# Reshaping a minibinder for a DUF882 domain protein

An arginine projects from a strand of the target, in a site otherwise built from helices and loops. The target is a DUF882 domain-containing protein from Thermodesulfobacteriota, or possibly one domain of it, and the binder is a 63-residue helical miniprotein. Nothing here has been assayed: all structures and effects on binding are a model's predictions.

Target sequence: MAPALWNPKRSSHNQNRRHFLKTSLLALAGTVLPTSVWAYAGKTPSVRSLSFFHEHTREKLTVNYYKYGVYSRKALKKINYILRDHRSGDIHHMDTDLLDLLYVISRDLDTPGPFHIISGYRSPSTNSLLRKKSTGVAKSSYHMVGKAIDVSLPSIRLDKLRKTAVRLEAGGVGYYPQSEFVHVDIGPVRHW

Starting binder sequence: VKLPFKIRLLSRELLEWGFRELKERGDSSPAAIEAVYAGLKQFLINNGYSEEQAEEAVRQARQ

In silico complex, binder last:
């Protein structure tokens, strides 16, 4: 691998390569990128972090929930806890796709957060109760399956948070300026 | 074909890191730049994405 791959003369221009692995890359060892190394190992060098403040419970959390290709079970348990239904106390698995979406939103907004949580997981009983108080609460909410969250970022205008989430085309986005939050989910791409 | 969000996130992380490494080395050669894109493609294939998805990710990134 190394002798063949870092040989510039073997860095082939011929384009029949579908998996041009461990050969005609590139260059001498000093020019082989770390990118090539983790491409072979199937790992990324990224660390993903989230920070939360829960508006109702006043709880705070900052965790590295993903490191080098692996979601931390310990960090995910802490996230599931702070995002629990604060009315019923029920804890539910929060989908890592939702967490990754929040992470990208915070990166695009160049803010470490915290995300202020208005609502995370909703138990069926809590969702039913909220539907009695408002016609705007869905009968089958993505909150009930750990795939939605209602959040704000206090240092960021709410409409900027909304636009950033909409631009990602990664799920549903709901705009609630009177209640000062944005709904984000990982369902079908849509916004309201 | 629209790419899944996970591919878009992975691609972004890998390319940011790869181009940062080139910048820190002072290497702007075409060969080094192509190595970053080839690494992205190979990573996605090794992680179970189709060749079509991996090629689309590279195409969108070259925009």
């Amino acid at each position: 691998m190394a002798p063949a791959l870092w040989n510039p003369k073997r860095s082939s221009h011929n384009q029949n390569r579908r998996h041009f692995l461990k050969t005609s890359l590139l260059a001498l060892a000093g020019t082989v990128l770390p990118t090539s190394v983790w491409a072979y190992a199937g790992k990324t060098p990224s660390v993903r972090s989230l920070s939360f403040f829960h508006e109702h419970t006043r709880e705070k959390l900052t965790v590295n929930y993903y490191k080098y290709g692996v979601y931390s079970r310990k960090a995910l348990k802490k996230i599931n806890y702070i995002l629990r239904d604060h009315r019923s106390g029920d804890i539910h698995h929060m989908d890592t796709d939702l967490l990754d979406l929040l992470y990208v939103i915070s990166r695009d907004l160049d803010t470490p957060g915290p995300f202020h949580i208005i609502s995370g997981y909703r138990s069926p009983s809590t969702n039913s109760l909220l539907r009695k108080k408002s016609t705007g609460v869905a009968k089958s909410s993505y909150h009930m399956v750990g795939k939605a969250i209602d959040v704000s970022l206090p240092s960021i205008r709410l409409d900027k948070l909304r636009k950033t989430a909409v631009r990602l085309e990664a799920g549903g986005v709901g705009y609630y300026p009177q209640s000062e939050f944005v709904h984000v989910d990982i369902g079908p791409v849509r916004h309201w | 074909v629209k790419l899944p969000f996970k591919i878009r996130l992975l691609s972004r992380e890998l390319l940011e890191w790869g181009f940062r490494e080139l910048k820190e080395r002072g290497d702007s050669s075409p060969a080094a730049i192509e190595a970053v894109y080839a690494g992205l493609k190979q990573f996605l294939i090794n992680n179970g994405y189709s060749e079509e998805q991996a090629e689309e990710a590279v195409r969108q990134a070259r925009q």

The binder's first helix makes most of the contacts, including a salt bridge to that arginine, target Arg48. Each mutant carries substitutions in the binder and is compared with the parent sequence, meaning the best design so far.

## Mutant 1

Lysine 6 to leucine is paired with glutamate 21 to aspartate. Lys6 forms a salt bridge with target Asp97, while Glu21 has no stable partner. When the pair is modeled, the complex is greatly destabilized.

Leu6 rests against target Arg48 and Asp100, and Asp21 grazes Pro34. The binder shifts and loses its bonds to target Glu169. Removing a positive charge beside two aspartates is a plausible cause, though the substitutions are not tested separately.

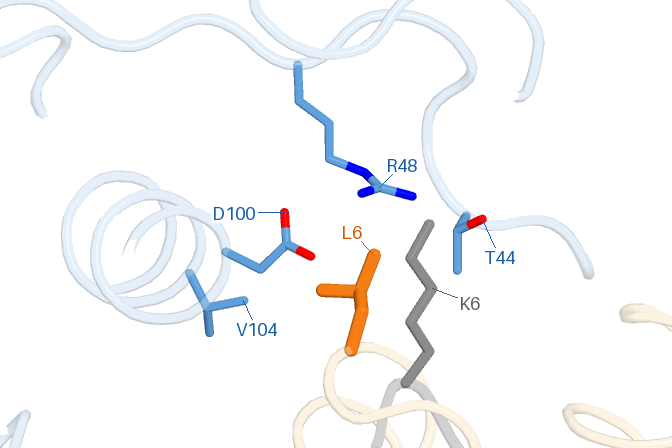
Lysine 6 to leucine near target Arg48 and Asp100, with the old binder overlaid on the new pose (old side chain gray, new orange, target blue). In every panel, a dashed line is a polar contact in that particular model; some don't hold up in repeat predictions, and the text doesn't count them.

## Mutant 2

Glutamine 42 to lysine alters a second-helix residue with no lasting target contact. The predicted affinity it confers roughly equals that of the parent sequence. Lys42 only brushes target Leu25, so the added charge appears to find no partner.

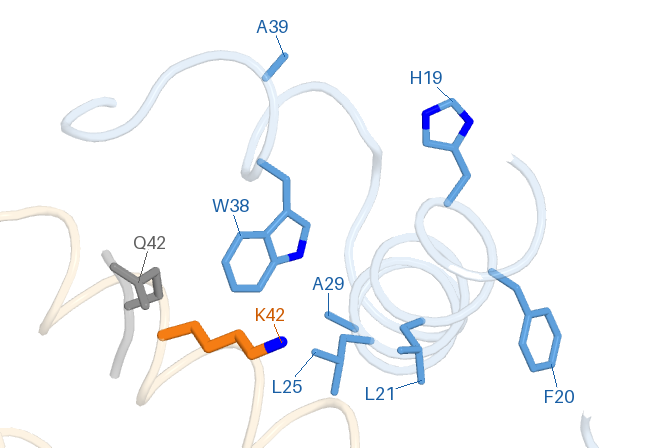
Glutamine 42 to lysine, with target Leu25, Trp38 and Ala39.

## Mutant 3

Phenylalanine 5 to tyrosine comes with lysine 6 to glutamate. Phe5 nestles among target Asp100, Leu101, Val104 and Ala170, beside the bridge from Lys6 to target Asp97. This mutant's computed affinity, set against the parent sequence, comes out far behind.

No reliable pose emerges. A hydroxyl in a largely nonpolar pocket and a carboxylate facing aspartates could each be costly.

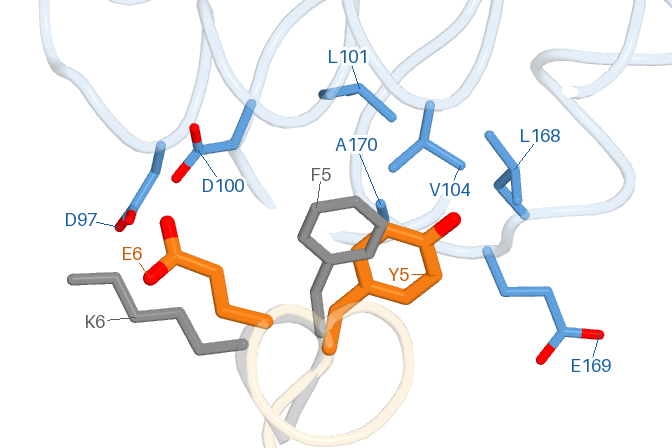
Phenylalanine 5 to tyrosine and lysine 6 to glutamate, overlaid on the earlier pose by target Asp97, Asp100 and Val104.

## Mutant 4

Glutamate 13 to arginine accompanies glutamate 16 to phenylalanine. Glu13 pairs with target Arg48 and hydrogen-bonds to Ser46, while Glu16 pairs with target Arg107. When both substitutions are modeled, the complex is severely destabilized.

The binder docks differently, with Arg13 reaching target Asp108, Tyr40 and Val104, and Phe16 lying against target Arg167. Repulsion from Arg48 may help drive the rearrangement.

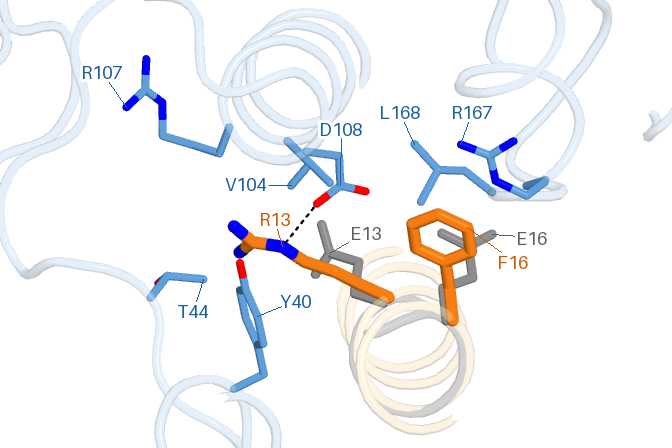
Glutamate 13 to arginine and glutamate 16 to phenylalanine in the new pose, with target Tyr40, Asp108 and Arg167.

## Mutant 5

Leucine 14 to phenylalanine is combined with glutamate 21 to phenylalanine. Leu14 touches target Trp38 and Thr44, and Glu21 is unengaged. The predicted affinity conferred by the pair exceeds that of the parent sequence, and both substitutions are carried forward.

Phe14 meets target Thr35 and Thr44, and Phe21 covers target Leu28 and Pro34. The added nonpolar contact probably outweighs the loss of two polar links, from binder Lys2 to target Glu169 and from binder Glu13 to target Ser46. Neither ring can be credited alone.

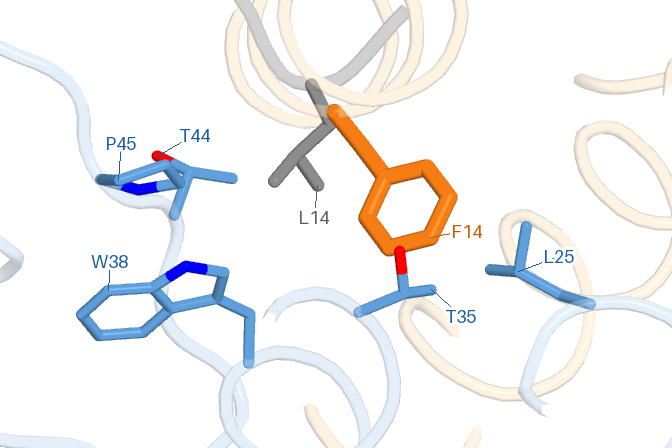
Leucine 14 to phenylalanine, with target Thr35, Trp38 and Thr44.

## Mutant 6

Glutamate 16 to aspartate shortens the side chain that bridges to target Arg107. When it is modeled, the complex is about as stable as before. Asp16 makes no persistent contact, which suggests that the bridge contributes little.

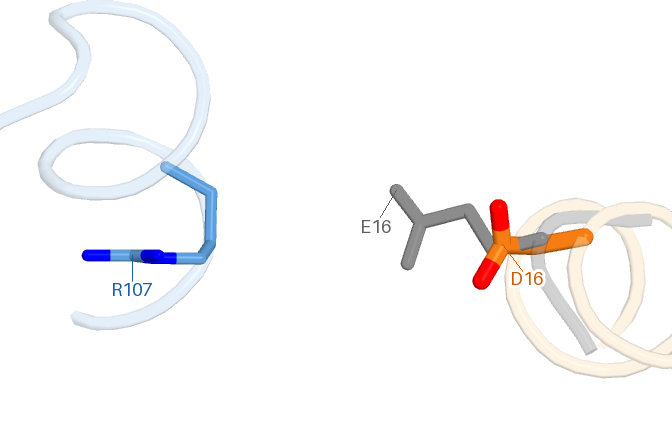
Glutamate 16 to aspartate, beside target Arg107.

## Mutant 7

Lysine 6 to phenylalanine is joined by phenylalanine 21 to glutamate. In the parent sequence, Lys6 now bridges target Asp97 and Asp100, though it lies near the like charge of Arg48, and Phe21 covers target Leu28 and Pro34. The mutant's expected affinity comes out far behind.

The model cannot place the binder with confidence. The loss may reflect the missing salt bridges, the missing nonpolar contact or both.

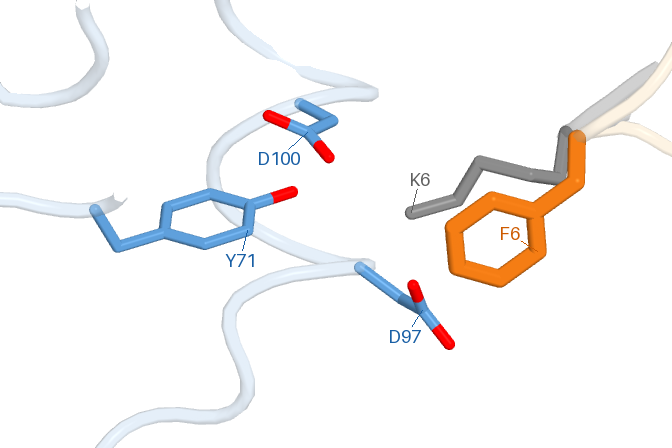
Lysine 6 to phenylalanine, overlaid on the earlier pose by target Tyr71, Asp97 and Asp100.

## Mutant 8

Alanine 38 to valine enlarges a second-helix residue that has no regular contact with the target. The modeled affinity it confers is about that of the parent sequence. Val38 is equally unengaged, so its extra bulk seems to add nothing.

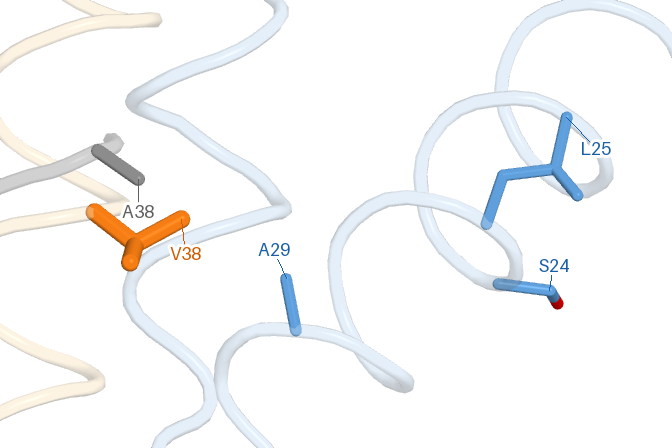
Alanine 38 to valine, with target Ser24, Leu25 and Ala29.

## Mutant 9

Glutamate 13 to aspartate trims one methylene from the residue that leans on target Ser46 and pairs with Arg48. Set against the parent sequence, its predicted affinity comes out far behind.

Asp13 keeps the salt bridge and hydrogen-bonds to target Ser46, so the contacts do not explain the drop. Perhaps the shorter reach draws the helix into a poorer position.

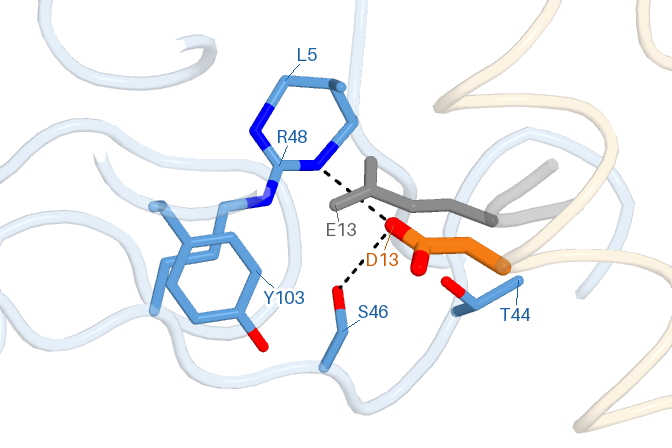
Glutamate 13 to aspartate, with target Ser46 and Arg48.

## Mutant 10

Phenylalanine 5 to tyrosine returns, now with glutamate 13 to glutamine. Phe5 occupies the pocket by target Leu101 and Val104, and Glu13 pairs with target Arg48. When these substitutions are modeled, the complex is strongly destabilized.

There is no dependable pose to inspect. Glutamine keeps glutamate's length but lacks its charge, a likely handicap opposite arginine, although the tyrosine hydroxyl may share the blame.

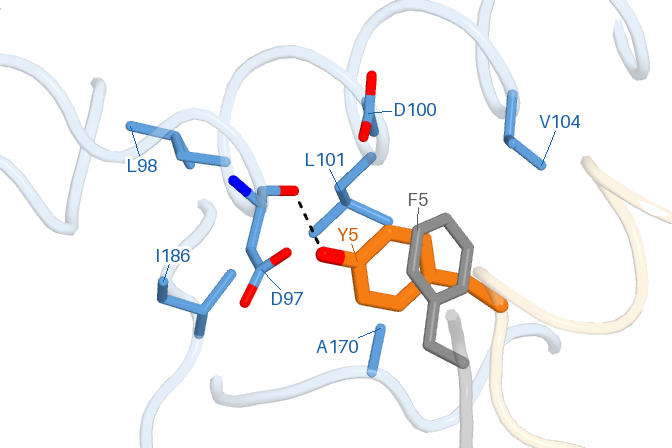
Phenylalanine 5 to tyrosine, among target Asp100, Leu101, Val104 and Ala170.

## Mutant 11

Phenylalanine 43 to valine removes a second-helix ring that lies across target Ala39, Gly42, Lys43 and Thr44. The computed affinity it confers roughly equals that of the parent sequence.

Val43 reaches only target Ala39, but in the shifted pose binder Glu13 regains its hydrogen bond to target Ser46, and binder Lys6 moves clear of target Arg48. These adjustments may offset the lost packing.

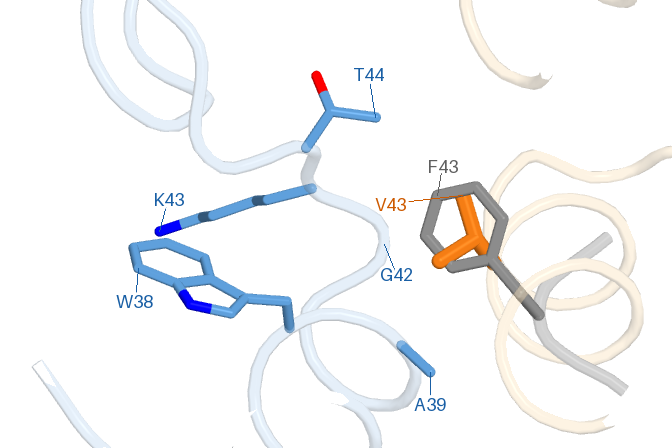
Phenylalanine 43 to valine, with target Ala39, Gly42, Lys43 and Thr44.

## Mutant 12

Alanine 35 to leucine changes another second-helix residue without a settled partner. Its predicted affinity, set against the parent sequence, comes out about even. Leu35 gains no lasting contact, which probably accounts for the tie.

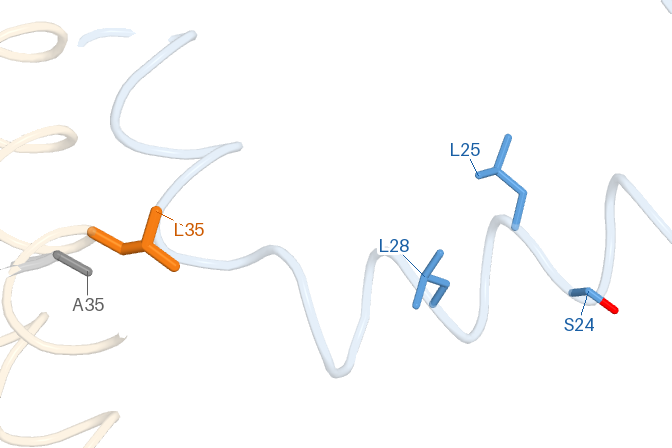
Alanine 35 to leucine, with target Ser24, Leu25 and Leu28.

## Mutant 13

Phenylalanine 5 to tryptophan is paired with leucine 9 to lysine. Both original residues touch target Asp100 and Val104, and Leu9 also meets target Arg48. When the pair is modeled, the complex is destabilized.

Trp5 stays in the pocket and extends to target Leu168. Lys9 gives up target Val104 and Arg48 and forms a salt bridge with Asp100, while binder Lys6 loses its own bridge to that residue. Packing may thus be sacrificed for a bridge that merely changes hands, though the larger ring could also matter.

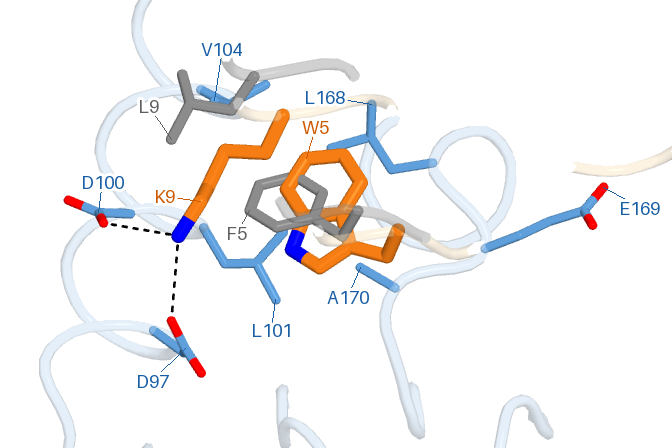
Phenylalanine 5 to tryptophan and leucine 9 to lysine, with target Asp100, Val104 and Leu168.

## Mutant 14

Glutamate 13 to tyrosine puts an aromatic ring where the acid meets target Ser46 and Arg48. The predicted affinity it confers trails that of the parent sequence by a wide margin. No trustworthy pose results, presumably because a bulky, neutral side chain cannot replace the charge pair.

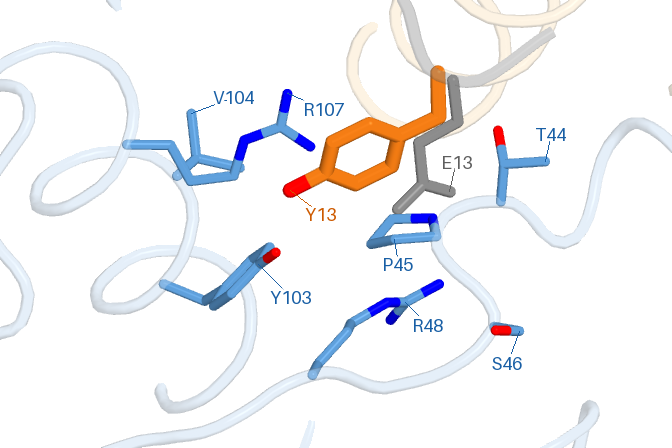
Glutamate 13 to tyrosine, with target Ser46, Arg48 and Tyr103.

## Mutant 15

Phenylalanine 14 to lysine comes with leucine 40 to lysine. Phe14 rests on target Thr35 and Thr44, while Leu40 has no consistent target contact. The mutant's modeled affinity comes out far behind that of the parent sequence.

The binder takes a different pose, with Lys14 hydrogen-bonded to the backbone of target Tyr40 and Lys40 unengaged. Lost aromatic packing may be responsible, or Lys40 may disturb the binder's own fold.

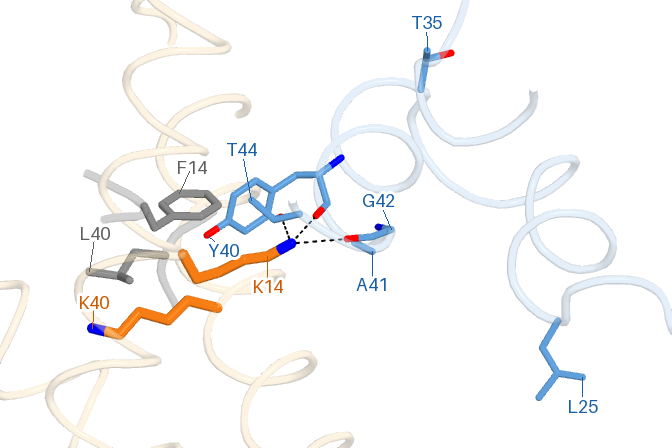
Phenylalanine 14 to lysine and leucine 40 to lysine, with target Thr35, Tyr40 and Thr44.

## Mutant 16

Glutamate 16 to serine removes the charge that pairs with target Arg107. When it is modeled, the stability of the complex is essentially unaffected. Ser16 finds no stable partner. As with aspartate, the bridge looks dispensable, perhaps because water satisfies the arginine about as well.

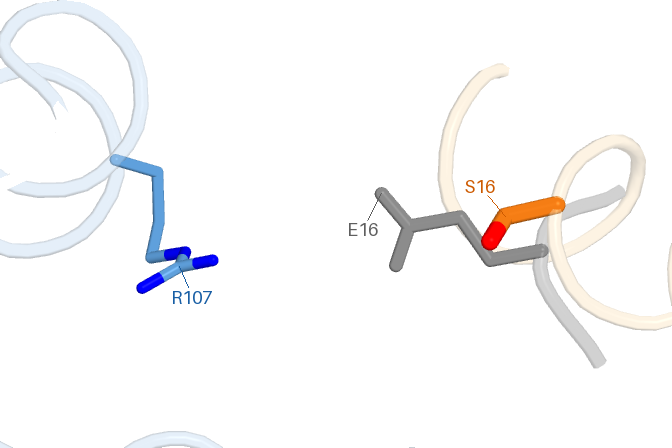
Glutamate 16 to serine, beside target Arg107.

## Mutant 17

Isoleucine 7 to methionine alters a first-helix residue with no sustained target contact. The predicted affinity it confers exceeds that of the parent sequence, and the substitution is kept.

Met7 does not engage the target either, so the effect seems indirect. The pose shifts, bringing binder Ala35 onto target Val32 and taking binder Lys6 away from target Arg48. The flexible, unbranched side chain may let the helices settle differently.

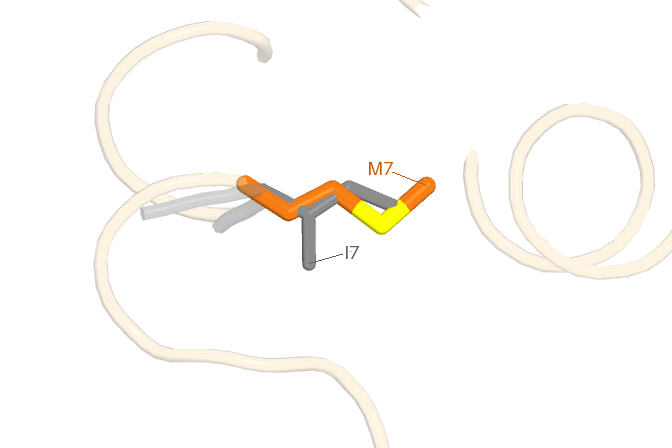
Isoleucine 7 to methionine, with no target residue near enough to draw.

## Mutant 18

Asparagine 46 to glutamate replaces a second-helix amide that hydrogen-bonds to the backbone of target Ala39. Set against the parent sequence, its computed affinity comes out behind.

Glu46 merely grazes target Gly42. A carboxylate cannot donate a hydrogen bond as an amide can, and new contacts from binder Glu13 to target Thr44 and Ser46 apparently fail to compensate.

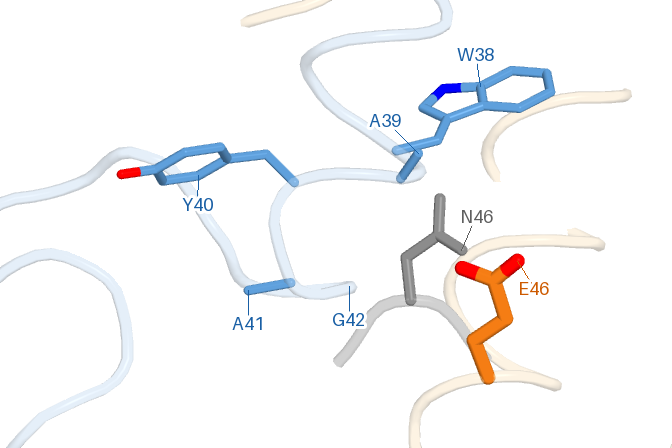
Asparagine 46 to glutamate, with target Ala39 and Gly42.

## What this target wants from a binder

The best design is mutant 17, which carries isoleucine 7 to methionine, leucine 14 to phenylalanine and glutamate 21 to phenylalanine. Its interface is modeled with confidence, and its predicted binding is far better than that of the starting design.

Final binder sequence: VKLPFKMRLLSREFLEWGFRFLKERGDSSPAAIEAVYAGLKQFLINNGYSEEQAEEAVRQARQ

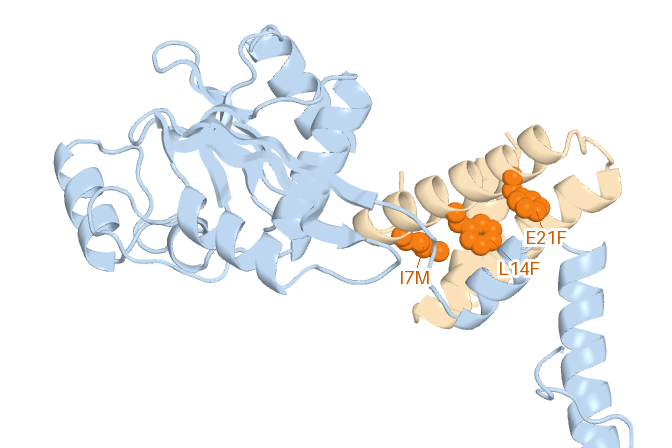
The final complex, with the target pale blue, the binder pale orange and the substituted side chains as orange spheres.

The predictions favor a first helix that matches both the charged and the nonpolar parts of the site. The clearest preference is for glutamate at binder position 13, opposite target Arg48, where even aspartate fares far worse. Binder Lys6 suits target Asp97 and Asp100, while binder Phe5 and Leu9 suit the patch around target Val104, although that evidence comes from double substitutions.

Farther along, the predictions favor aromatic side chains, with binder Phe14, Trp17 and Phe21 covering the target between Pro34 and Pro45. Binder Arg8 bonds to the backbone of target Leu168, and binder Arg12 pairs with target Asp108, but like Trp17 they are never varied. An amide is preferred at binder position 46, and methionine at position 7 appears to help from outside the interface.

Binder positions 16, 35, 38, 42 and 43 tolerate the substitutions tried. The models argue against altering Glu13 or making position 46 acidic and, less certainly, against removing the charge of Lys6, adding a hydroxyl to Phe5 or placing charges at positions 9, 14 and 21.